Substitutions in a minibinder against a Cupriavidus DUF1845 protein

The target was a DUF1845 domain-containing protein from an unclassified Cupriavidus.

Target sequence: MSRFSSDGRIGRTIPETSAVATISYCSVFVRDFLQRDYNFCSTKFSVASVRRGGKIRALDECFRNAEQWYSSAIDRISAINRRPFEIAFDEQMVEITHPLSGRLVRLLNQHDRLFAYTLFAIRARTLQSGQRETLMTSAGKLIGQIHALAMPDNDRFAPDGTLLPE

Starting binder sequence: MPERHRFTLTPRDGVGLSVTITVKSPRDLRYVLDFLELFADDPEFFWTFEDHNETTGEPITATDRDDVRRHLDALRRRFA

A model of the two together, with the target as the first chain:
Amino acid sequence: MSRFSSDGRIGRTIPETSAVATISYCSVFVRDFLQRDYNFCSTKFSVASVRRGGKIRALDECFRNAEQWYSSAIDRISAINRRPFEIAFDEQMVEITHPLSGRLVRLLNQHDRLFAYTLFAIRARTLQSGQRETLMTSAGKLIGQIHALAMPDNDRFAPDGTLLPE
Amino acid sequence: MPERHRFTLTPRDGVGLSVTITVKSPRDLRYVLDFLELFADDPEFFWTFEDHNETTGEPITATDRDDVRRHLDALRRRFA
């Protein structure tokens, strides 16, 4: 990838904050994302904000699509009118380094809401386990698309931080 | 002594993420307030919000997103 000197450029865009968020989550997907992918995405949002307005617009569109999808899915599942049950939670600490990190946390919240509401529907037998699996897989792909778009495949900065021409 | 804030967002019905944020410096506050404002702007706001000022020990609690927004605006004015 001749367009990237990512290690040097990432080092020059070190996040401006050390604020720490402790997130209580319930799904394996959110656990794994927080442990493996969140810090990567958060750091790359800072890099993208500095270098590429077009990538920020693409990220915004991807977030809007995912947010709308989750909202619609949760509305449909919650419409089958099931009481919440107690769910076990665990905790993970992450850093807040960019406003888009907050938007990502809101989306992970929607994932765990969908996880919980589909579980309630399974227990109430108004949703089949195969339907839940398909739905949760589709949900995870939307977050995965944000992760993939955050990768700076097309960033063009010199080692000194100067934006290179196309 | 700089003020230290601990913010908590807890879903009222027990469904969803709980988020706790500790702010240790004025530099970090801007990013945390922007993050919290995103939650207060969510049309599906269903959180209990707390701001526990660890310096004074007095918590502020709100479940109305307009009250949360007013509180965040007041903090932004104090520390902008």

All structures and binding effects described here were inferred by computation, not observed in experiments.

The first design changed the binder's Val15 to Asp and Arg27 to Met. Val15 had rested against the target's Arg113, Tyr117 and Phe120, while Arg27 only grazed target Thr17. The result was expected to be a much weaker binder than the start, and it could not be placed reliably on the target. A carboxylate probably suited that partly aromatic patch poorly, though Met27 may have contributed.

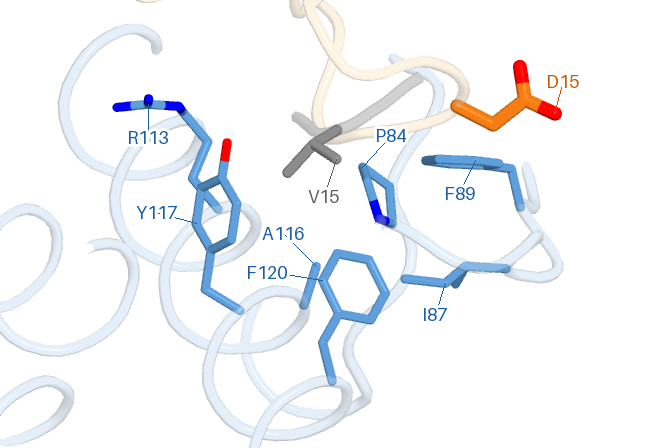
Val15 to Asp, with the variant laid onto the earlier pose near target Arg113, Tyr117 and Phe120 (old side chain gray, new orange, target residues blue). These views use one predicted model apiece and draw its polar contacts as dashes; the text goes by what most predictions agree on, which may be fewer bonds.

Again from the start, binder Asp28 went to Ser and Trp47 to Asn. Asp28 had hydrogen-bonded to target Thr17 and the Ser18 backbone, and Trp47 lay against target Asn109. This design was expected to bind far more weakly. Ser28 only brushed the target and Asn47 made no lasting contact, so both smaller side chains may have fallen short of their partners.

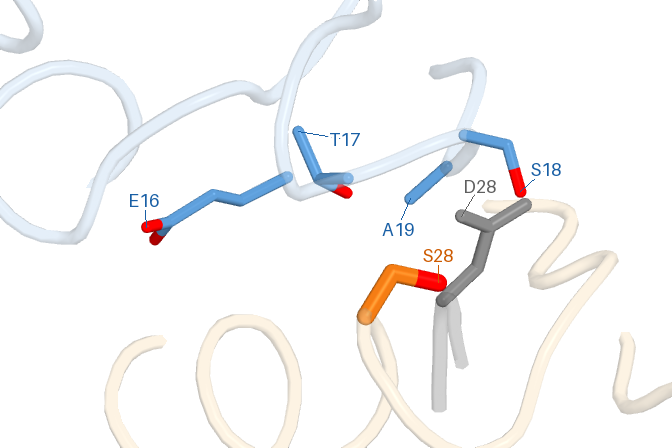
Asp28 to Ser beside target Thr17, Ser18 and Ala19.

Next, the binder's Arg27 became Leu and Tyr31 became Trp. Both had touched the target lightly, Arg27 at Thr17 and Tyr31 at Ile96 and Thr97. A much weaker binder than the start was expected. Leu27 lost its contact, but Trp31 sat more fully against the same two residues, so the contacts did not explain the size of the drop.

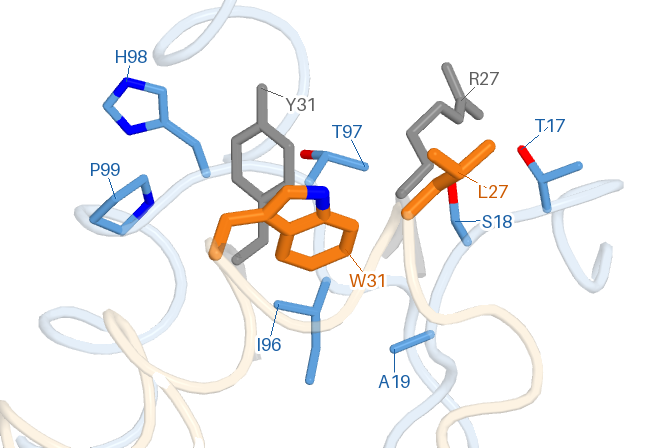
Tyr31 to Trp and Arg27 to Leu, with target Thr17, Ile96 and Thr97.

Another design took binder Ile21 to Phe and Phe46 to Trp. Ile21, on a strand, had contacted target Ala21 and Ile96, and Phe46, in a loop, leaned on target Arg113. This too was expected to be far weaker than the start. Trp46 added a contact with target Asn109, but Phe21 kept only Ile96. A rigid ring may have fitted beside the paired binder and target strands less well than the branched isoleucine.

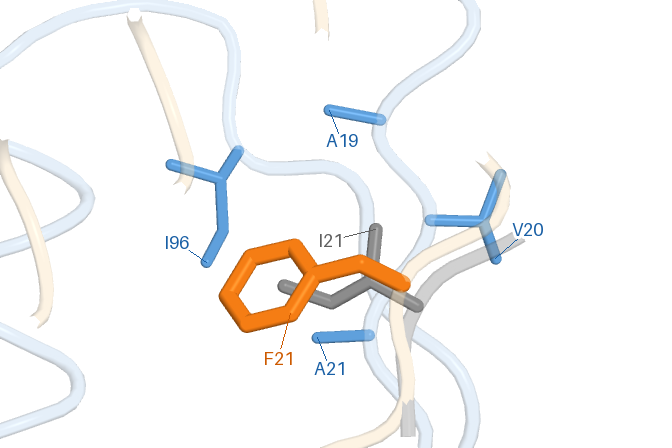
Ile21 to Phe near target Ala21 and Ile96.

Binder Ser25 was then changed to Asp and Trp47 to Phe. Ser25 had no persistent partner, whereas Trp47 met target Asn109. The design was expected to be a stronger binder, and it became the best design so far, carrying both substitutions forward. Phe47 kept the Asn109 contact, Asp25 grazed target Ser18, and binder Val15 gained target Ala116. A smaller ring evidently sufficed at position 47, although neither substitution could be credited alone.

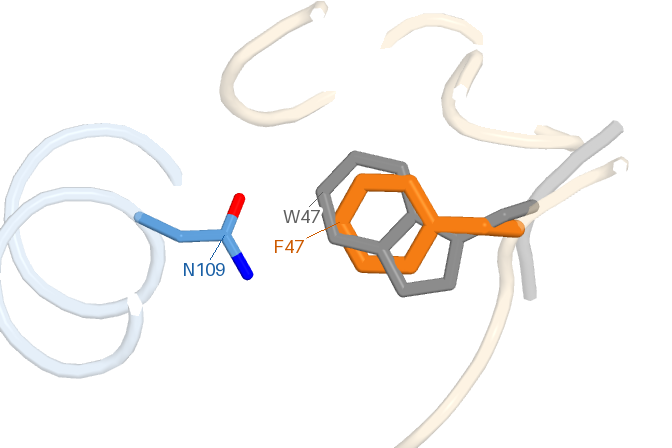
Trp47 to Phe beside target Asn109.

On that background, binder Asp13 went to Asn and Asp34 to Asn. Asp13 had formed a salt bridge with target Arg82 and a hydrogen bond with target Tyr117, while Asp34 had no regular contact. The pair was expected to give a much weaker binder. Asn13 merely brushed Tyr117, and Asn34 remained unengaged. The likeliest cost was the salt bridge, which a neutral amide cannot make.

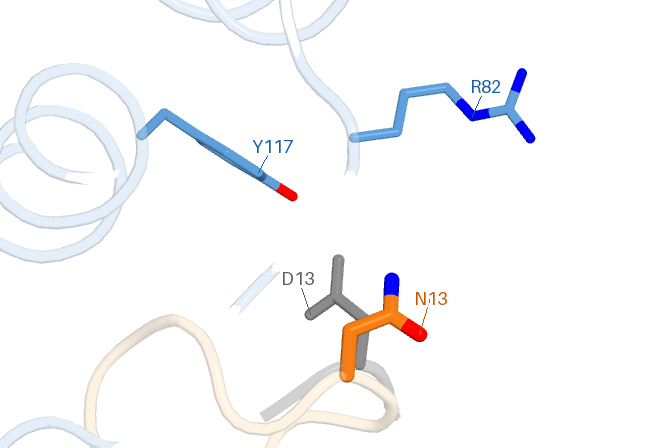
Asp13 to Asn with target Arg82 and Tyr117.

Asp13 to Asn was also combined with Gly14 to Asp, altering both the binder's partner for target Arg82 and Tyr117 and a glycine that skimmed target Phe89. Expected binding fell far below that of the best design so far. Asn13 only grazed target Arg113 and Tyr117, and Asp14 found no stable partner. Moving the charge one place along the loop apparently did not replace the salt bridge.

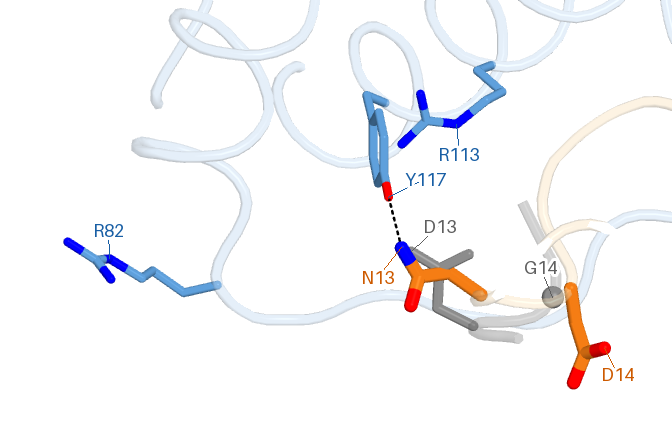
Asp13 to Asn and Gly14 to Asp near target Arg82, Arg113 and Tyr117.

A further design joined Asp13 to Asn with Val23 to Ala and Phe46 to Thr in the binder. Asp13 had held target Arg82 and Tyr117, Val23 had no consistent contact, and Phe46 now touched target Arg113 only faintly. It was expected to be a weaker binder. Ala23 brushed target Ala19 and Thr46 lost contact. Asn13 lacked the salt bridge but kept the Tyr117 hydrogen bond, perhaps explaining why this loss was smaller than with the other Asn13 designs.

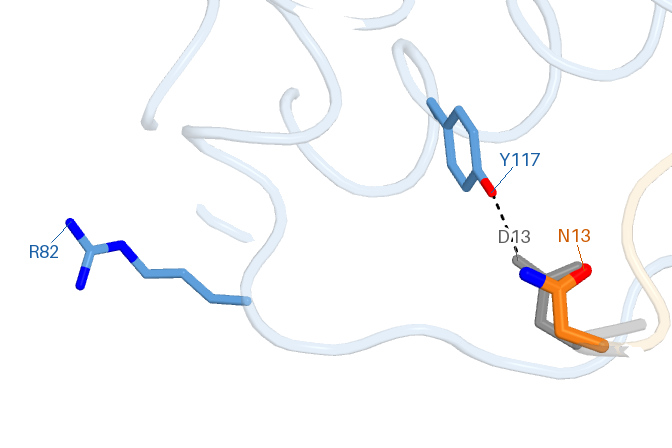
Asp13 to Asn, shown against target Arg82 and Tyr117.

The binder then received Gly14 to Asp, Val15 to Leu and Thr48 to Asn. Gly14 had skimmed target Phe89, Val15 nestled among target Arg113, Ala116, Tyr117 and Phe120, and Thr48 had no lasting contact. A far weaker binder than the best design so far was expected. No dependable arrangement of the complex emerged, leaving no new contacts to interpret.

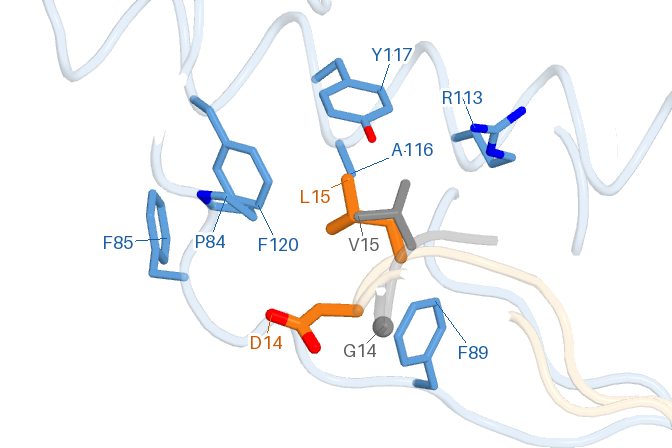
Val15 to Leu and Gly14 to Asp, with target Phe89, Arg113, Ala116, Tyr117 and Phe120.

In the following design, binder Asp13 became Glu, Leu17 became Thr and Glu44 became Asp. Asp13 had engaged target Arg82 and Tyr117; Leu17 lay among target Ile23, Tyr25, Leu108, Asn109 and Asp112; and Glu44 bonded to target Ser71 and Arg113. It was expected to bind much more weakly. Glu13 lost its partners despite keeping its charge, and Asp44 retained only the Arg113 salt bridge. Thr17 gained a hydrogen bond to Asn109 and met target Ser24 and Phe89, but left Ile23, Tyr25 and Leu108. Side-chain length and hydrophobic burial probably both mattered.

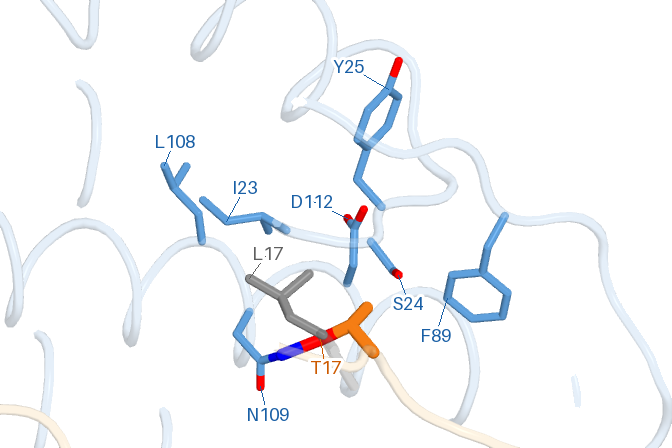
Leu17 to Thr among target Ile23, Tyr25, Leu108, Asn109 and Asp112.

Gly14 to Asp and Val15 to Leu were next tried as a pair, replacing the binder residues beside target Phe89 and the patch from Arg113 to Phe120. Again the expectation was a much weaker binder. Asp14 made no steady contact, and Leu15 kept Ala116, Tyr117 and Phe120 but lost Arg113. The longer leucine may have fitted less snugly than valine.

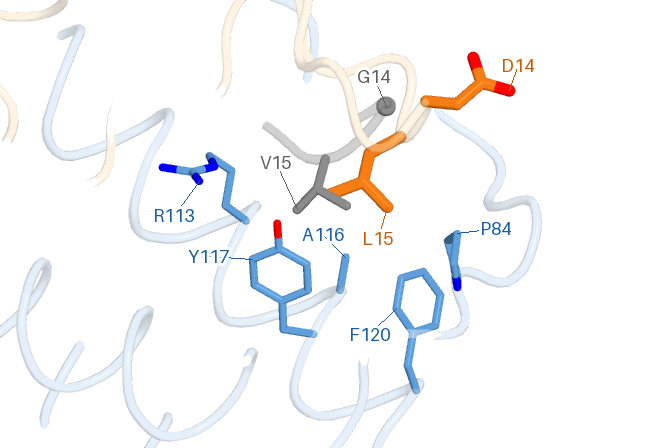
Val15 to Leu and Gly14 to Asp near target Arg113, Ala116, Tyr117 and Phe120.

Another design changed binder Thr22 to Leu, Phe46 to Gln and Phe47 to Leu. Thr22 had grazed target Val20, Phe46 grazed target Arg113, and Phe47 rested on target Asn109. It was expected to be weaker than the best design so far. Leu22 made only glancing contacts, Gln46 and Leu47 made none that lasted, and binder Val15 left target Ala116 and Phe120. Removing both rings may have loosened this side of the interface.

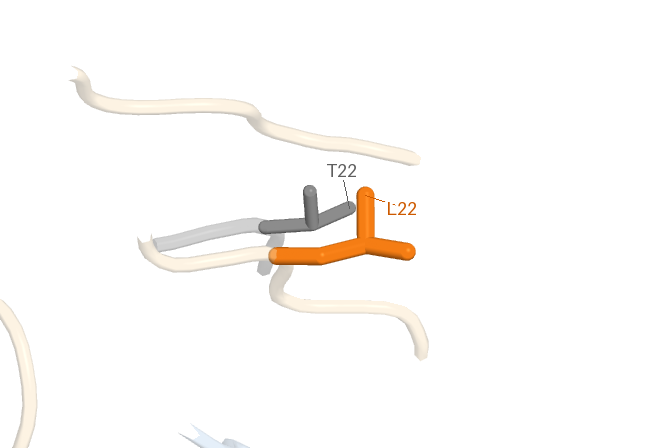
Thr22 to Leu, with no target residue near enough to be drawn.

Binder Gly14 to Asp was then paired with Val23 to Ala. Gly14 had lightly touched target Phe89, and Val23 had no regular partner. The design was expected to be a far weaker binder. Asp14 still skimmed Phe89 and Ala23 brushed target Ala19. Elsewhere, binder Asp28 lost its packing with target Thr17 and binder Glu44 its bond to target Ser71, but the local contacts offered little explanation.

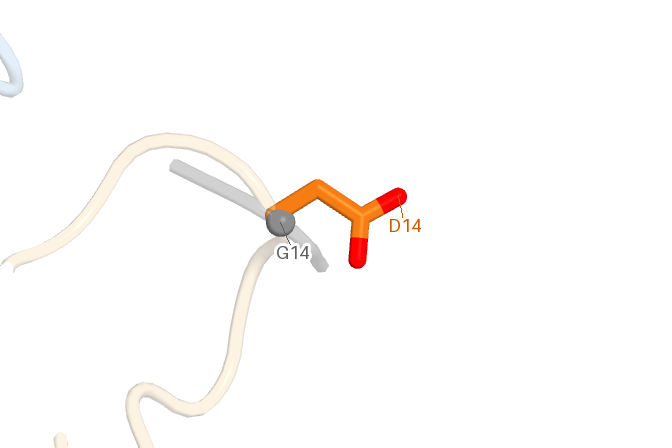
Gly14 to Asp, with no target residue within drawing range.

Gly14 to Asp was also tried with Asp34 to Asn and Phe35 to Met. Gly14 had skimmed target Phe89, Asp34 was unengaged, and Phe35, on the binder's first helix, covered target Ile96, Gly102 and Val105. This was expected to be a stronger binder, and with all three substitutions it became the best design so far. The binder shifted on the target. Met35 kept Gly102 and Val105, Asn34 grazed target Pro99, and Asp14 had no firm partner. Binder Leu17 traded its packing with target Ile23, Leu108 and Asn109 for Ser24 and Phe89. Flexible methionine may have let the helix settle differently, but it was never tested alone, and both its companions had appeared in designs expected to be weaker.

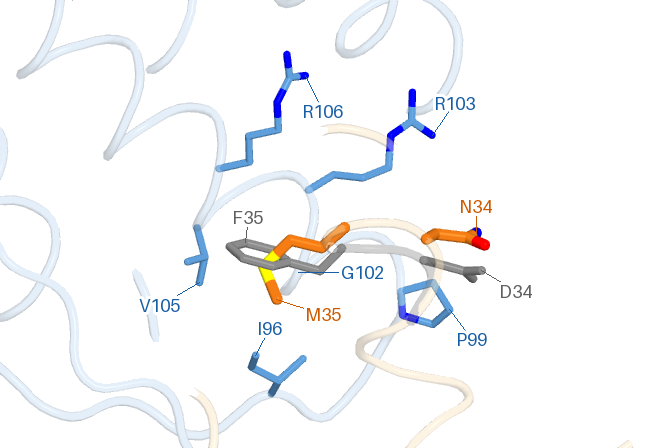
Phe35 to Met and Asp34 to Asn, with the old binder laid onto the new pose near target Ile96, Pro99, Gly102 and Val105.

From there, binder Val15 went to Leu and Glu54 to Phe. Val15 had sat against target Ala116 and Phe120, and Glu54 had no persistent contact. A much weaker binder was expected. Leu15 left both partners for target Arg113 and a backbone hydrogen bond to target Asn109, while Phe54 stayed unengaged. Leucine again seemed a poorer fit than valine, though it was never the sole substitution.

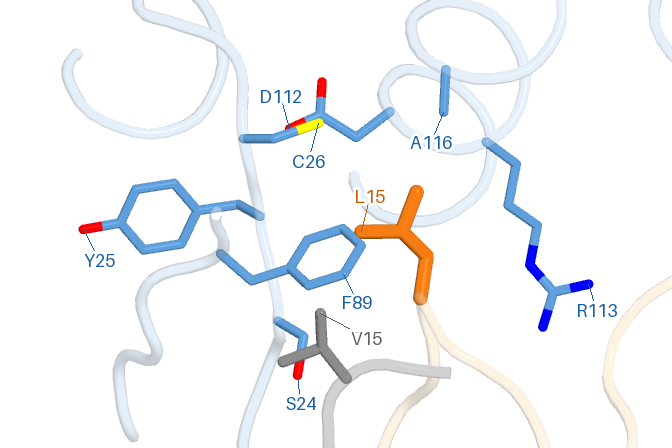
Val15 to Leu, with the old binder laid onto the new pose near target Phe89, Arg113 and Ala116.

The best design overall, expected to be a stronger binder than the start, carried Gly14 to Asp, Ser25 to Asp, Asp34 to Asn, Phe35 to Met and Trp47 to Phe.

Final binder sequence: MPERHRFTLTPRDDVGLSVTITVKDPRDLRYVLNMLELFADDPEFFFTFEDHNETTGEPITATDRDDVRRHLDALRRRFA

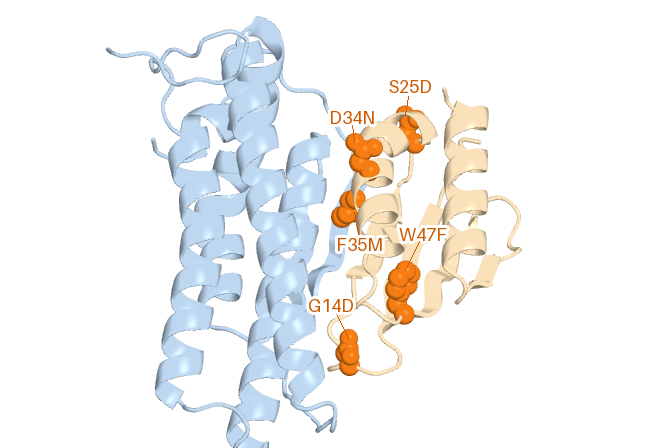
The whole final complex, with the target pale blue, the binder pale orange and side chains differing from the start as orange spheres.

The predictions favored a binder whose backbone paired with target Val20, Thr22 and Ser24, with Ile21 packed alongside against target Ala21 and Ile96. They favored compact, hydrophobic Val15 at target Ala116 and Phe120, and Leu17 near target Tyr25 and Phe89. Along the binder's helix, Asp28 supplied hydrogen bonds to target Ser18, while Tyr31, Val32, Met35, Leu38 and Phe39 offered largely nonpolar side chains to the target surface from Ile96 to Asn109. Acidic binder residues answered the target's arginines, Asp42 pairing with Arg106 and Arg113, and Glu44 with Arg82, albeit close to the like charge of target Asp75.

The predictions also favored keeping Asp13 and an aromatic residue at binder position 47, although these were tested only before the binder shifted and neither was a main contact afterward. They disfavored designs with Asp or Leu at binder position 15, Thr at 17, Phe at 21 or Ser at 28. Because every design combined substitutions, each of these preferences remained an inference.